# Sequence variants of a nanobody directed at a DUF4867 domain-containing protein

The target was a DUF4867 domain-containing protein from Bacillota, and the binder was a nanobody of 114 residues. Residues in both chains are numbered sequentially from the first residue shown.

Target sequence: MTITKENELKVRDLISPKGSRLAELNKLNPGLNIKDVRENSFIKYGRLIENYDLSVISNYLKEKTEIPERGNTYQPDLAALAGSQIKKDLENDFYGEMPIEIGYCNGKNQHLGALEYHKGAEINIAVTDLILLLGKVQDIENGKYNSENVEAFYLKKGTIVEIYGTTLHFAPCKVEKAGFKCAVILPDQTNLALEKSKNDDFLFAKNKWLLAHPENKRMIEKGAKAAIYGPNIKIEI

Starting nanobody, the first incumbent: QVQLVESGGGLVQAGGSLRLSCAASGSTFPILVMGWYRQAPGKQRELVAAINDDGKTIYADSVKGRFTLSRDNAKNTVYLQMNSLKPEDTAVYYCNVPGTGRYWGQGTQVTVSS

Modelled complex:
């Protein structure tokens, strides 16, 4: 008897059942093949974090931060959490005694727009449901990235993920009209302005390498390399 | 790391009932899908039932109407209520977390005497 392929297909129907939000999003976005982040396909990009209680962070975002009326707000280092025990715990254990910053990205983004990576892992906490559009640095060829290589992952609120340093990502996409809230944990000083000349065309800020889609005129005007080709993916909700 | 602990197996007369439990430890986040498989002596392991984080279930045809799978997301625990048991239900029952990993529990023996 072959391995139970029929049973695996039946179990897959539980992952994206009829009437679920994920199934509805895939009907609205044919061809994206949006997956739940808990599926095995995410392992290329990161992993679920399941052994830390990060509720202090998610509660702060829920109660003390706003979703802007348009675009996104990014705050890299929340003063309110700088002395917290959870920051010390993450620094001392998860980040191997390296300094970190705890911040957030809240917004109403629906587009790919750009892709970035960091030297060091990023932690994301979905305070609301959201989509991450993810790629791999390994898929950059001749200084260009094909947006058709992007994979989309649905995160239910409460999900905590590590995004590997080789994972291309940008702002989350909303899955509801109200927008999204996402905690962002990174090595300390990430995104600060560069002070020295550079040779790497993608190096955009401290610990930030950035590729822009040509339609992202604002980031290109700020010095981002226009290096993504293919569609500027839009998540219809 | 997620670890699975099965319990509730045993010996029962045909027509009787048993309730199996599987607790998933090491996760504070609801597991997407949890399932039960069984393996009788000399047979391949087969799906019995699976349940997602919203409580939607699937069942093997051989157990529909007799077995009920439920879950408690706060405890990351699933319960398999097995009613109207038959000798052919005799097997080692395994808890599994399909979709997020390939972890298997150690199994719990269910024996149904005629």

All structures and all effects on binding described here were computed; none was measured in an experiment.

## F29Q

This change replaced Phe29, in CDR1 of the starting nanobody, with glutamine. F29Q was predicted to render the binder less potent at binding the target. In the incumbent, the Phe29 ring lay against target residues Arg38, Gly158 and Thr159. The glutamine could not be placed with confidence, so no replacement contacts can be described. A plausible reason is that glutamine, being smaller and polar, did not make up for the lost aromatic surface in this background. Phe29 was retained.

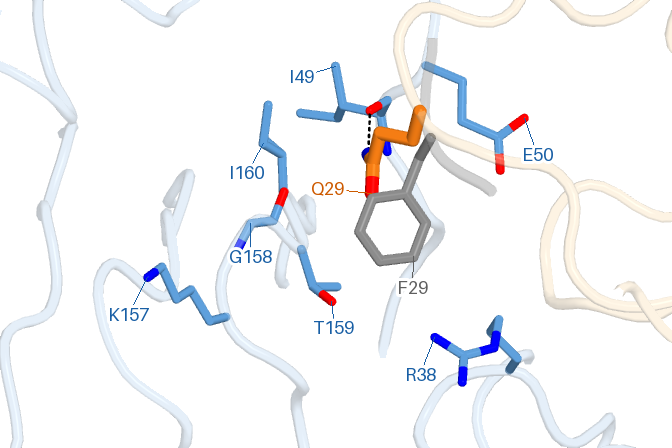
F29Q in close-up, with the old side chain in gray, the new one in orange and target residues, including Arg38, Gly158 and Thr159, in blue. Only one of the repeated predictions is pictured each time, with dashes for its possible hydrogen bonds; the text counts only contacts that most of the models share.

## K56F

Lys56, in CDR2, was replaced with phenylalanine. As far as binding the target goes, K56F was predicted to be beneficial. Lys56 had rested against target residues Leu14 and Pro17, with no charged partner among its contacts. Phe56 kept the contact with Pro17 but not the one with Leu14. Elsewhere on the binder, Tyr37 gained a contact with target Ile3, and Leu47 gained one with target Val11. The likely advantage is that an aromatic ring suits a nonpolar proline better than a charged chain with no partner. K56F was carried forward, and the design bearing it became the incumbent.

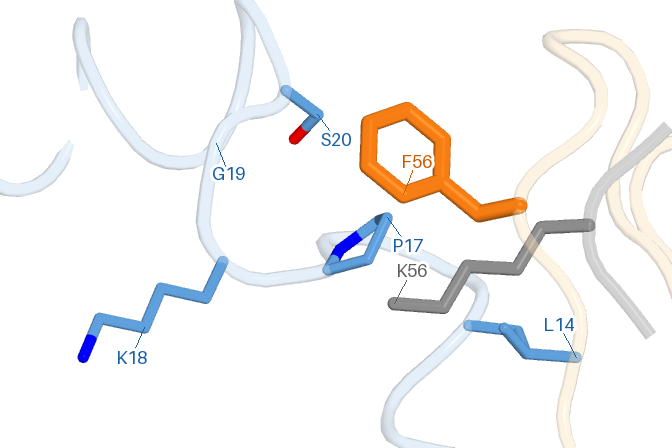
K56F in close-up, shown with target residues Leu14, Pro17, Lys18, Gly19 and Ser20.

## A50W

Ala50, at the start of CDR2, was replaced with tryptophan. For the binder carrying A50W, the association with the target was predicted to be disfavored relative to the incumbent. Ala50 had made only marginal contact with target residues Val11 and Leu14. The model gave no reliable position for the tryptophan. Size offers the simplest inference: the small alanine sat close to the target, and the much larger indole may not have fitted there. Ala50 was retained.

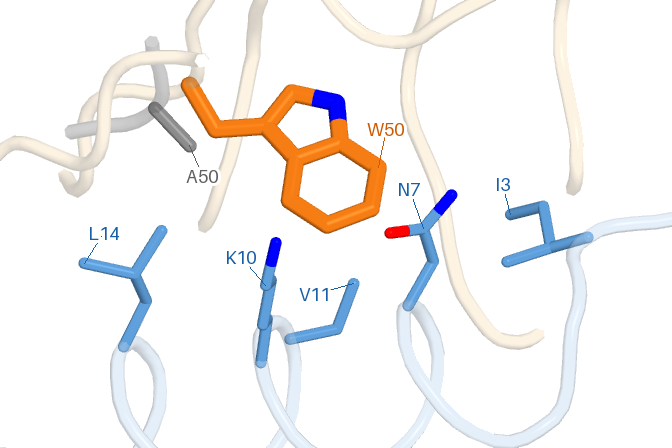
A50W in close-up, shown with target residues Ile3, Asn7, Lys10, Val11 and Leu14.

## F29D with D54E

Two changes were made together: Phe29 in CDR1 became aspartate, and Asp54 in CDR2 became glutamate. The double variant, set against the incumbent, was predicted to be a much weaker binder of the target. In the incumbent, Phe29 touched target residues Leu48, Glu50, Gly158, Thr159 and Ile160, while Asp54 formed a salt bridge with target Lys156. Neither new side chain was confidently placed. An acidic residue at position 29 would swap a nonpolar ring for a negative charge in a region that includes the acidic Glu50, which may have contributed to the loss. The two changes were not separated, however, so neither can be held responsible. Both original residues were kept.

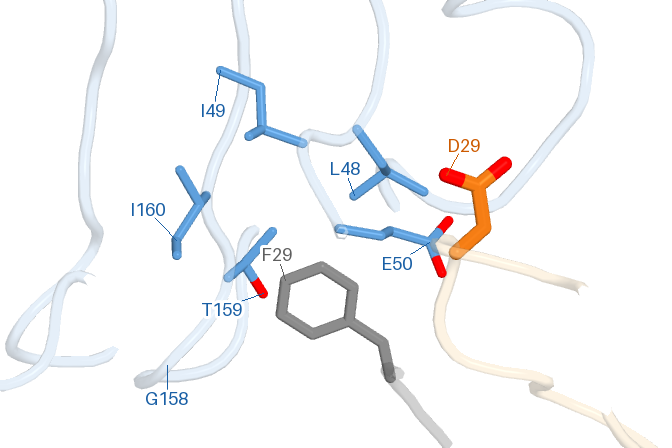
F29D in close-up, with the variant laid onto the earlier design's pose, near target residues Leu48, Glu50, Gly158, Thr159 and Ile160.

## T28I

Thr28, in CDR1, was replaced with isoleucine. With T28I, the predicted association of this binder with the target seemed to hold, at about the level of the incumbent. The backbone of residue 28 had formed a hydrogen bond to target Glu50, and it still did so in the variant. The isoleucine side chain also lay against Glu50, and the neighboring Phe29 gained a contact with target Ile49. Because the hydrogen bond came from the backbone, it did not depend on the threonine side chain, which may be why the exchange cost little. The added contacts brought no clear predicted gain. Thr28 was retained.

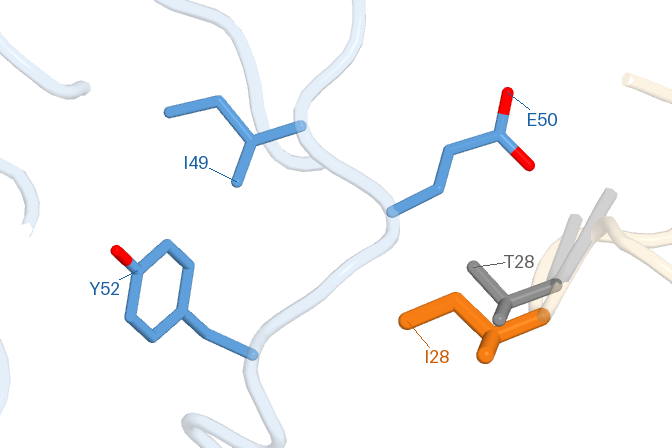
T28I in close-up, shown with target residues Ile49, Glu50 and Tyr52.

## L32I

Leu32, in CDR1, was replaced with isoleucine. With L32I in place, the target was predicted to be engaged better than by the incumbent. Both side chains contacted the same target residues: Ile15, Asp36 and Arg38. The one recorded difference was at the adjacent Val33, which gained a contact with target Ile15. Leucine and isoleucine are equally nonpolar and equal in size, differing only in where they branch. Side-chain shape may therefore matter here, but the contacts explain the gain only in part. L32I was carried forward alongside K56F, giving a new incumbent.

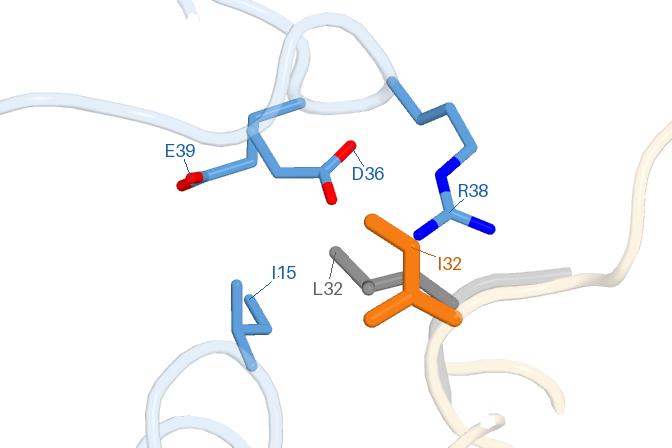
L32I in close-up, shown with target residues Ile15, Asp36, Arg38 and Glu39.

## T28I with D54E

Two changes were again combined, Thr28 to isoleucine in CDR1 and Asp54 to glutamate in CDR2. Together, T28I and D54E were predicted to render the binder less potent at binding the target. In the incumbent, the backbone of Thr28 formed a hydrogen bond to target Glu50, and its side chain touched the same residue. Ile28 kept the side-chain contact without the hydrogen bond. Glu54 preserved the salt bridge that Asp54 had made with target Lys156. These modest differences do not clearly explain the result, nor do they show which change was at fault. Thr28 and Asp54 stayed in place.

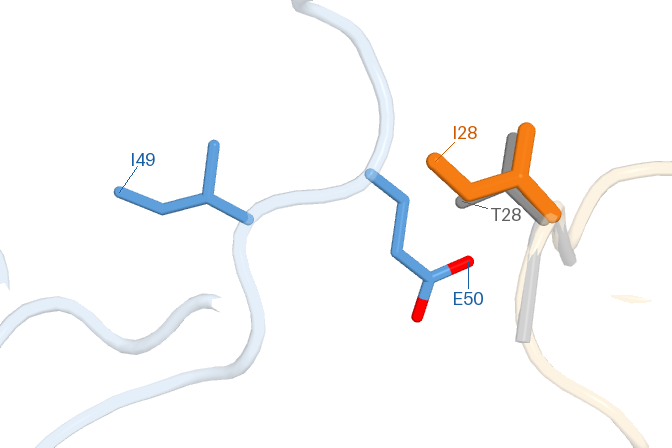
T28I in close-up, from the variant that also carried D54E, shown with target residues Ile49 and Glu50.

## T28I with F29Q

Here two adjacent CDR1 residues changed at once, Thr28 to isoleucine and Phe29 to glutamine. As far as binding the target goes, the pair was predicted to be beneficial. Ile28 lay against target residues Glu50, Tyr52 and Asp53, although the backbone hydrogen bond from residue 28 to Glu50 was gone. Phe29 had contacted Leu48, Glu50, Thr159 and Ile160. Gln29 kept the contacts with Leu48 and Ile160, and its side chain formed hydrogen bonds to the target backbone at Ile49 and Ile160.

Nearby, Pro30 gained contacts with target Gly158 and Thr159, and Asp53 of the binder gained one with target Lys156. In exchange, the interface lost the hydrogen bond from Ser27 to Glu50, the backbone hydrogen bond from Pro30 to Arg38 and the contact between Ile32 and Asp36. One inference is that glutamine could satisfy polar backbone groups that phenylalanine could not. In earlier backgrounds, F29Q alone had been predicted worse and T28I alone about level, so the gain is best assigned to the pair in this context. Both changes were carried forward, joining K56F and L32I in the new incumbent.

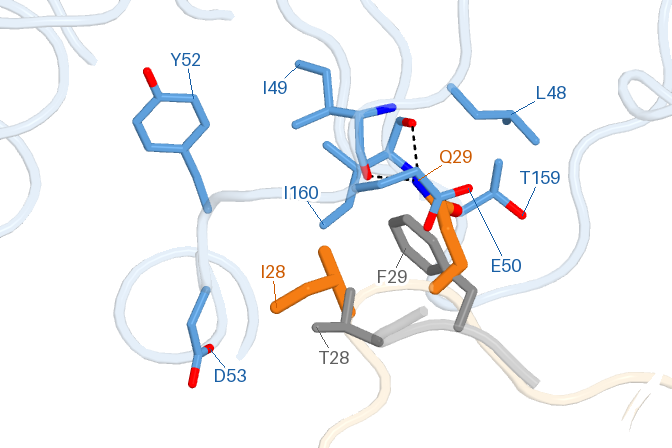
T28I and F29Q in close-up, shown with target residues Leu48, Ile49, Glu50, Tyr52, Asp53, Thr159 and Ile160.

## Q29P with R102Q

This variant changed Gln29 in CDR1 to proline and Arg102 in CDR3 to glutamine. For the binder carrying both, the association with the target was predicted to be strongly disfavored relative to the incumbent. Gln29 had contacted target residues Leu48 and Ile160 and hydrogen-bonded to the backbone of Ile49 and Ile160. Arg102 had formed a salt bridge with target Glu8. Neither replacement was confidently placed. Proline has no side-chain group able to form such hydrogen bonds, and glutamine has no charge with which to form a salt bridge. How much each change contributed cannot be told from the pair. Gln29 and Arg102 were retained.

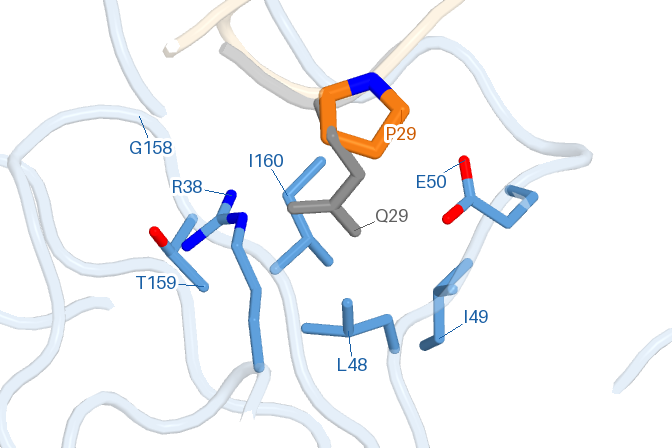
Q29P in close-up, with the variant laid onto the earlier design's pose, near target residues Leu48, Ile49, Gly158, Thr159 and Ile160.

## I28L

Ile28, in CDR1, was replaced with leucine. The I28L variant, set against the incumbent, was predicted to be a much weaker binder of the target. Ile28 had touched target residues Glu50, Tyr52 and Asp53; Leu28 touched Glu50, Asn51 and Tyr52. The backbone of Pro30 gained a hydrogen bond to target Arg38, while Gln29 lost its contact with target Leu48. Since the two side chains match in size and polarity, the position may be sensitive to shape. Even so, these small shifts in contact do not account for so large a predicted loss. Ile28 was retained.

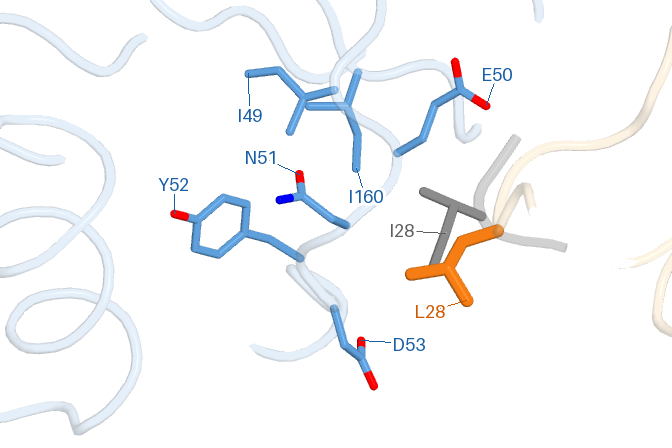
I28L in close-up, shown with target residues Glu50, Asn51, Tyr52 and Asp53.

## F56R

Phe56, in CDR2, was replaced with arginine. With F56R, the predicted association of this binder with the target seemed to deteriorate markedly. Phe56 had lain against target residues Pro17, Gly19 and Ser20. Arg56 instead contacted Leu14 and Pro17, and its side chain formed a hydrogen bond to the backbone of target Asp13.

The binder also shifted on the target. Ile28 exchanged its side-chain contact with Glu50 for a hydrogen bond between the two backbones and gained a contact with Asn51. Gln29 gained a contact with Glu50 but lost Leu48 and its hydrogen bond to the backbone of Ile49. The likeliest reading is that one new hydrogen bond did not repay the loss of the aromatic ring and the disturbance in CDR1. Phe56 was retained.

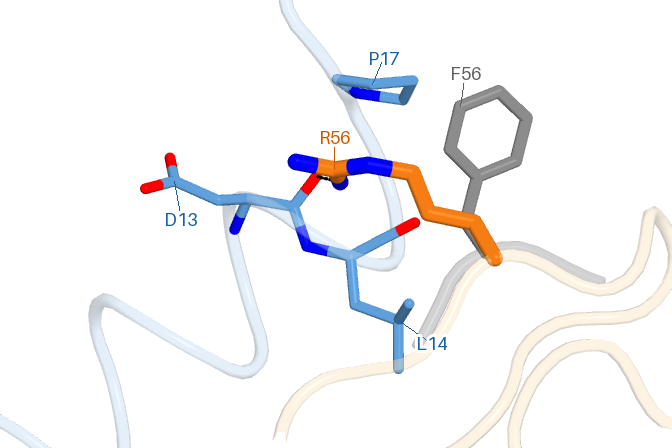
F56R in close-up, with the old binder laid onto the new pose, shown with target residues Asp13, Leu14 and Pro17.

## P30S

Pro30, in CDR1, was replaced with serine. With P30S in place, the target was predicted to be engaged worse than by the incumbent. Pro30 had rested against target residues Gly158 and Thr159, whereas Ser30 made only slight contact with Arg38, Leu48 and Glu50. The backbones of Ile28 and Gln29 each gained a hydrogen bond to Glu50, and Gln29 also came into contact with that residue. Ile28, however, lost its side-chain contacts with Glu50, Tyr52 and Asp53. Serine is smaller and more polar than proline, so the loss of nonpolar contact probably outweighed the new hydrogen bonds. Pro30 was retained.

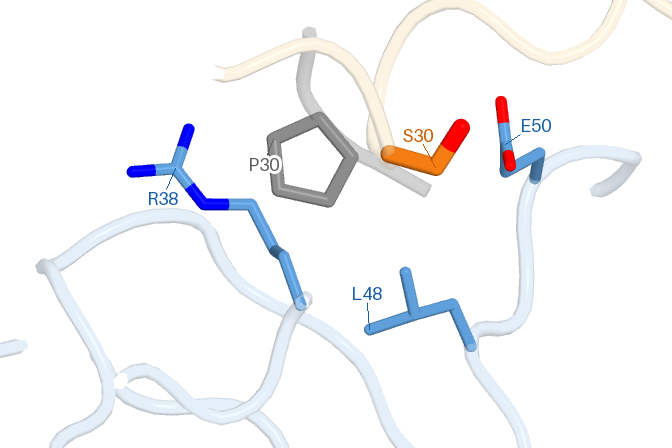
P30S in close-up, with the old binder laid onto the new pose, shown with target residues Arg38, Leu48 and Glu50.

## I32Q

Ile32, in CDR1, was replaced with glutamine. I32Q was predicted to render the binder far less potent at binding the target. Ile32 had contacted target residues Ile15, Arg38 and Lys156, and no dependable position was found for the glutamine. A polar amide is a poor substitute for a nonpolar side chain beside Ile15, which may explain much of the loss. Ile32 was retained.

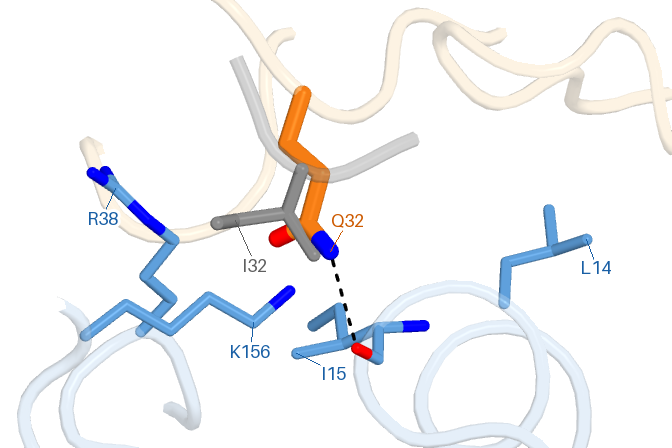
I32Q in close-up, shown with target residues Leu14, Ile15, Arg38 and Lys156.

## D54E

Asp54, in CDR2, was replaced with glutamate, this time as a single change. As far as binding the target goes, D54E was predicted to be beneficial. Asp54 had formed a salt bridge with target Lys156. Glu54 kept it, came into contact with target Ser20 and formed a side-chain hydrogen bond to the backbone of target Arg21. Elsewhere, Tyr94 of the binder gained a contact with target Met1. Glutamate carries the same charge on a longer side chain, and that extra reach probably allowed the additional contacts. The two earlier variants containing D54E had been predicted worse, but each carried a second change and was built on an earlier incumbent. D54E was carried forward, giving a new incumbent.

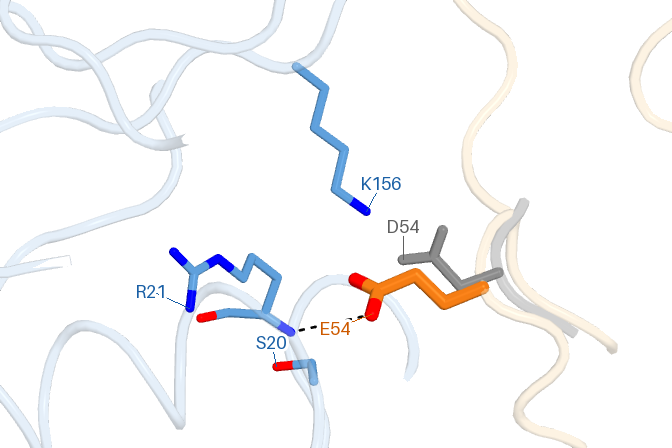
D54E in close-up, shown with target residues Ser20, Arg21 and Lys156.

## P30Y

Pro30, in CDR1, was replaced with tyrosine. For the binder carrying P30Y, the association with the target was predicted to be strongly disfavored relative to the incumbent. Tyr30 kept the contacts with target Gly158 and Thr159 and added one with Arg38. Gln29 gained a contact with Glu50, but Ile28 lost its contacts with Glu50, Tyr52 and Asp53. The larger side chain thus improved its own contacts while its neighbor lost ground, and its bulk may have been the cause. Pro30 was retained.

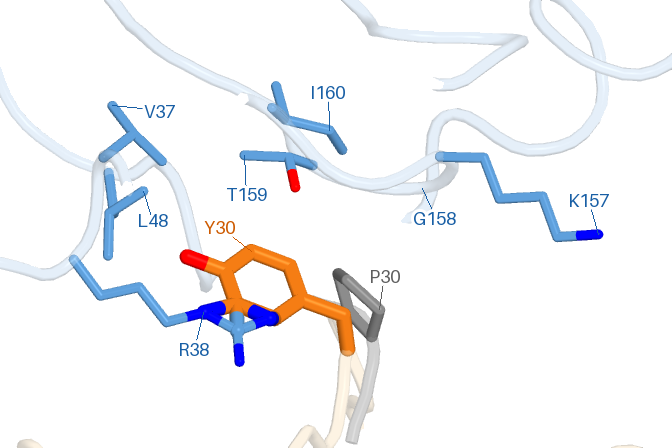
P30Y in close-up, shown with target residues Arg38, Leu48, Gly158, Thr159 and Ile160.

## R102K

Arg102, in CDR3, was replaced with lysine. The R102K variant, set against the incumbent, was predicted to be an equivalent binder of the target. Arg102 had formed a salt bridge with target Glu8, while Lys102, though also positively charged, held no steady contact with the target. The salt bridge may therefore have contributed little to predicted binding. Arg102 was retained.

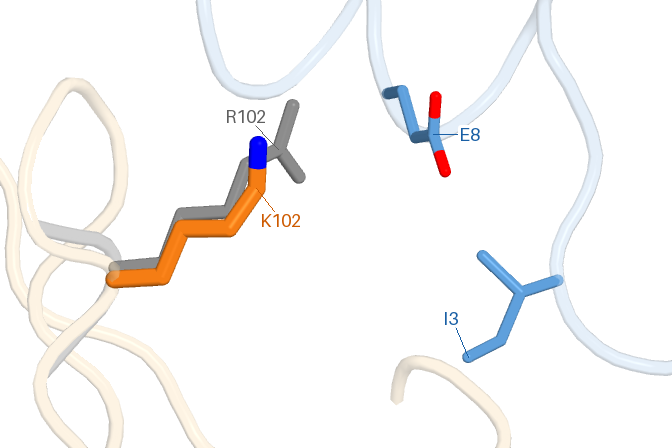
R102K in close-up, shown with target residues Ile3 and Glu8.

## The overall best design

The best design carried five changes from the starting nanobody: T28I, F29Q, L32I, D54E and K56F. It was predicted to bind the target far better than the starting nanobody, and its interface was modelled with confidence.

Final nanobody: QVQLVESGGGLVQAGGSLRLSCAASGSIQPIIVMGWYRQAPGKQRELVAAINDEGFTIYADSVKGRFTLSRDNAKNTVYLQMNSLKPEDTAVYYCNVPGTGRYWGQGTQVTVSS

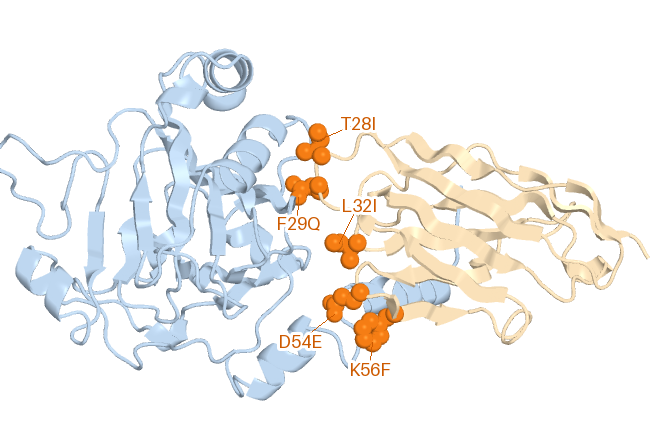
The whole final complex, with the target in pale blue, the binder in pale orange and the side chains that differ from the start as orange spheres.

## What this target wants from a binder

The predictions favor a CDR1 that is nonpolar at most contact positions and polar at one. Position 32 favors isoleucine beside target Ile15 and Arg38; leucine was predicted somewhat worse and glutamine much worse. Position 30 favors proline against Gly158 and Thr159, since both a smaller polar residue and a larger aromatic one were predicted to weaken binding.

Positions 28 and 29 are best considered together. Isoleucine at 28 with glutamine at 29 was favored, with the glutamine side chain hydrogen-bonding to the target backbone at Ile49 and Ile160. Glutamine at 29 did not help when introduced alone in the starting design. Leucine at 28 was strongly disfavored once the pair was in place, for reasons the contacts leave open. Aspartate and proline at 29 appeared only in double variants that did badly, so they are doubtful choices rather than proven faults.

In CDR2, the predictions favor an aromatic side chain at position 56, near Pro17, Gly19 and Ser20, over either lysine or arginine. Position 54 favors an acidic residue that can pair with Lys156. Glutamate surpassed aspartate in the most developed background, although not in the earlier combinations. Position 50 favors a small residue, as tryptophan was predicted to be harmful.

In CDR3, the salt bridge between Arg102 and target Glu8 appears dispensable, because lysine performed equally well in the predictions without a steady contact. Overall, the predictions favor close nonpolar contact around Ile15 and Pro17, an acidic partner for Lys156 and a hydrogen-bonding side chain facing the backbone of Ile49 and Ile160. They advise against bulk at positions 30 and 50, and against polar or charged replacements at positions 32 and 56.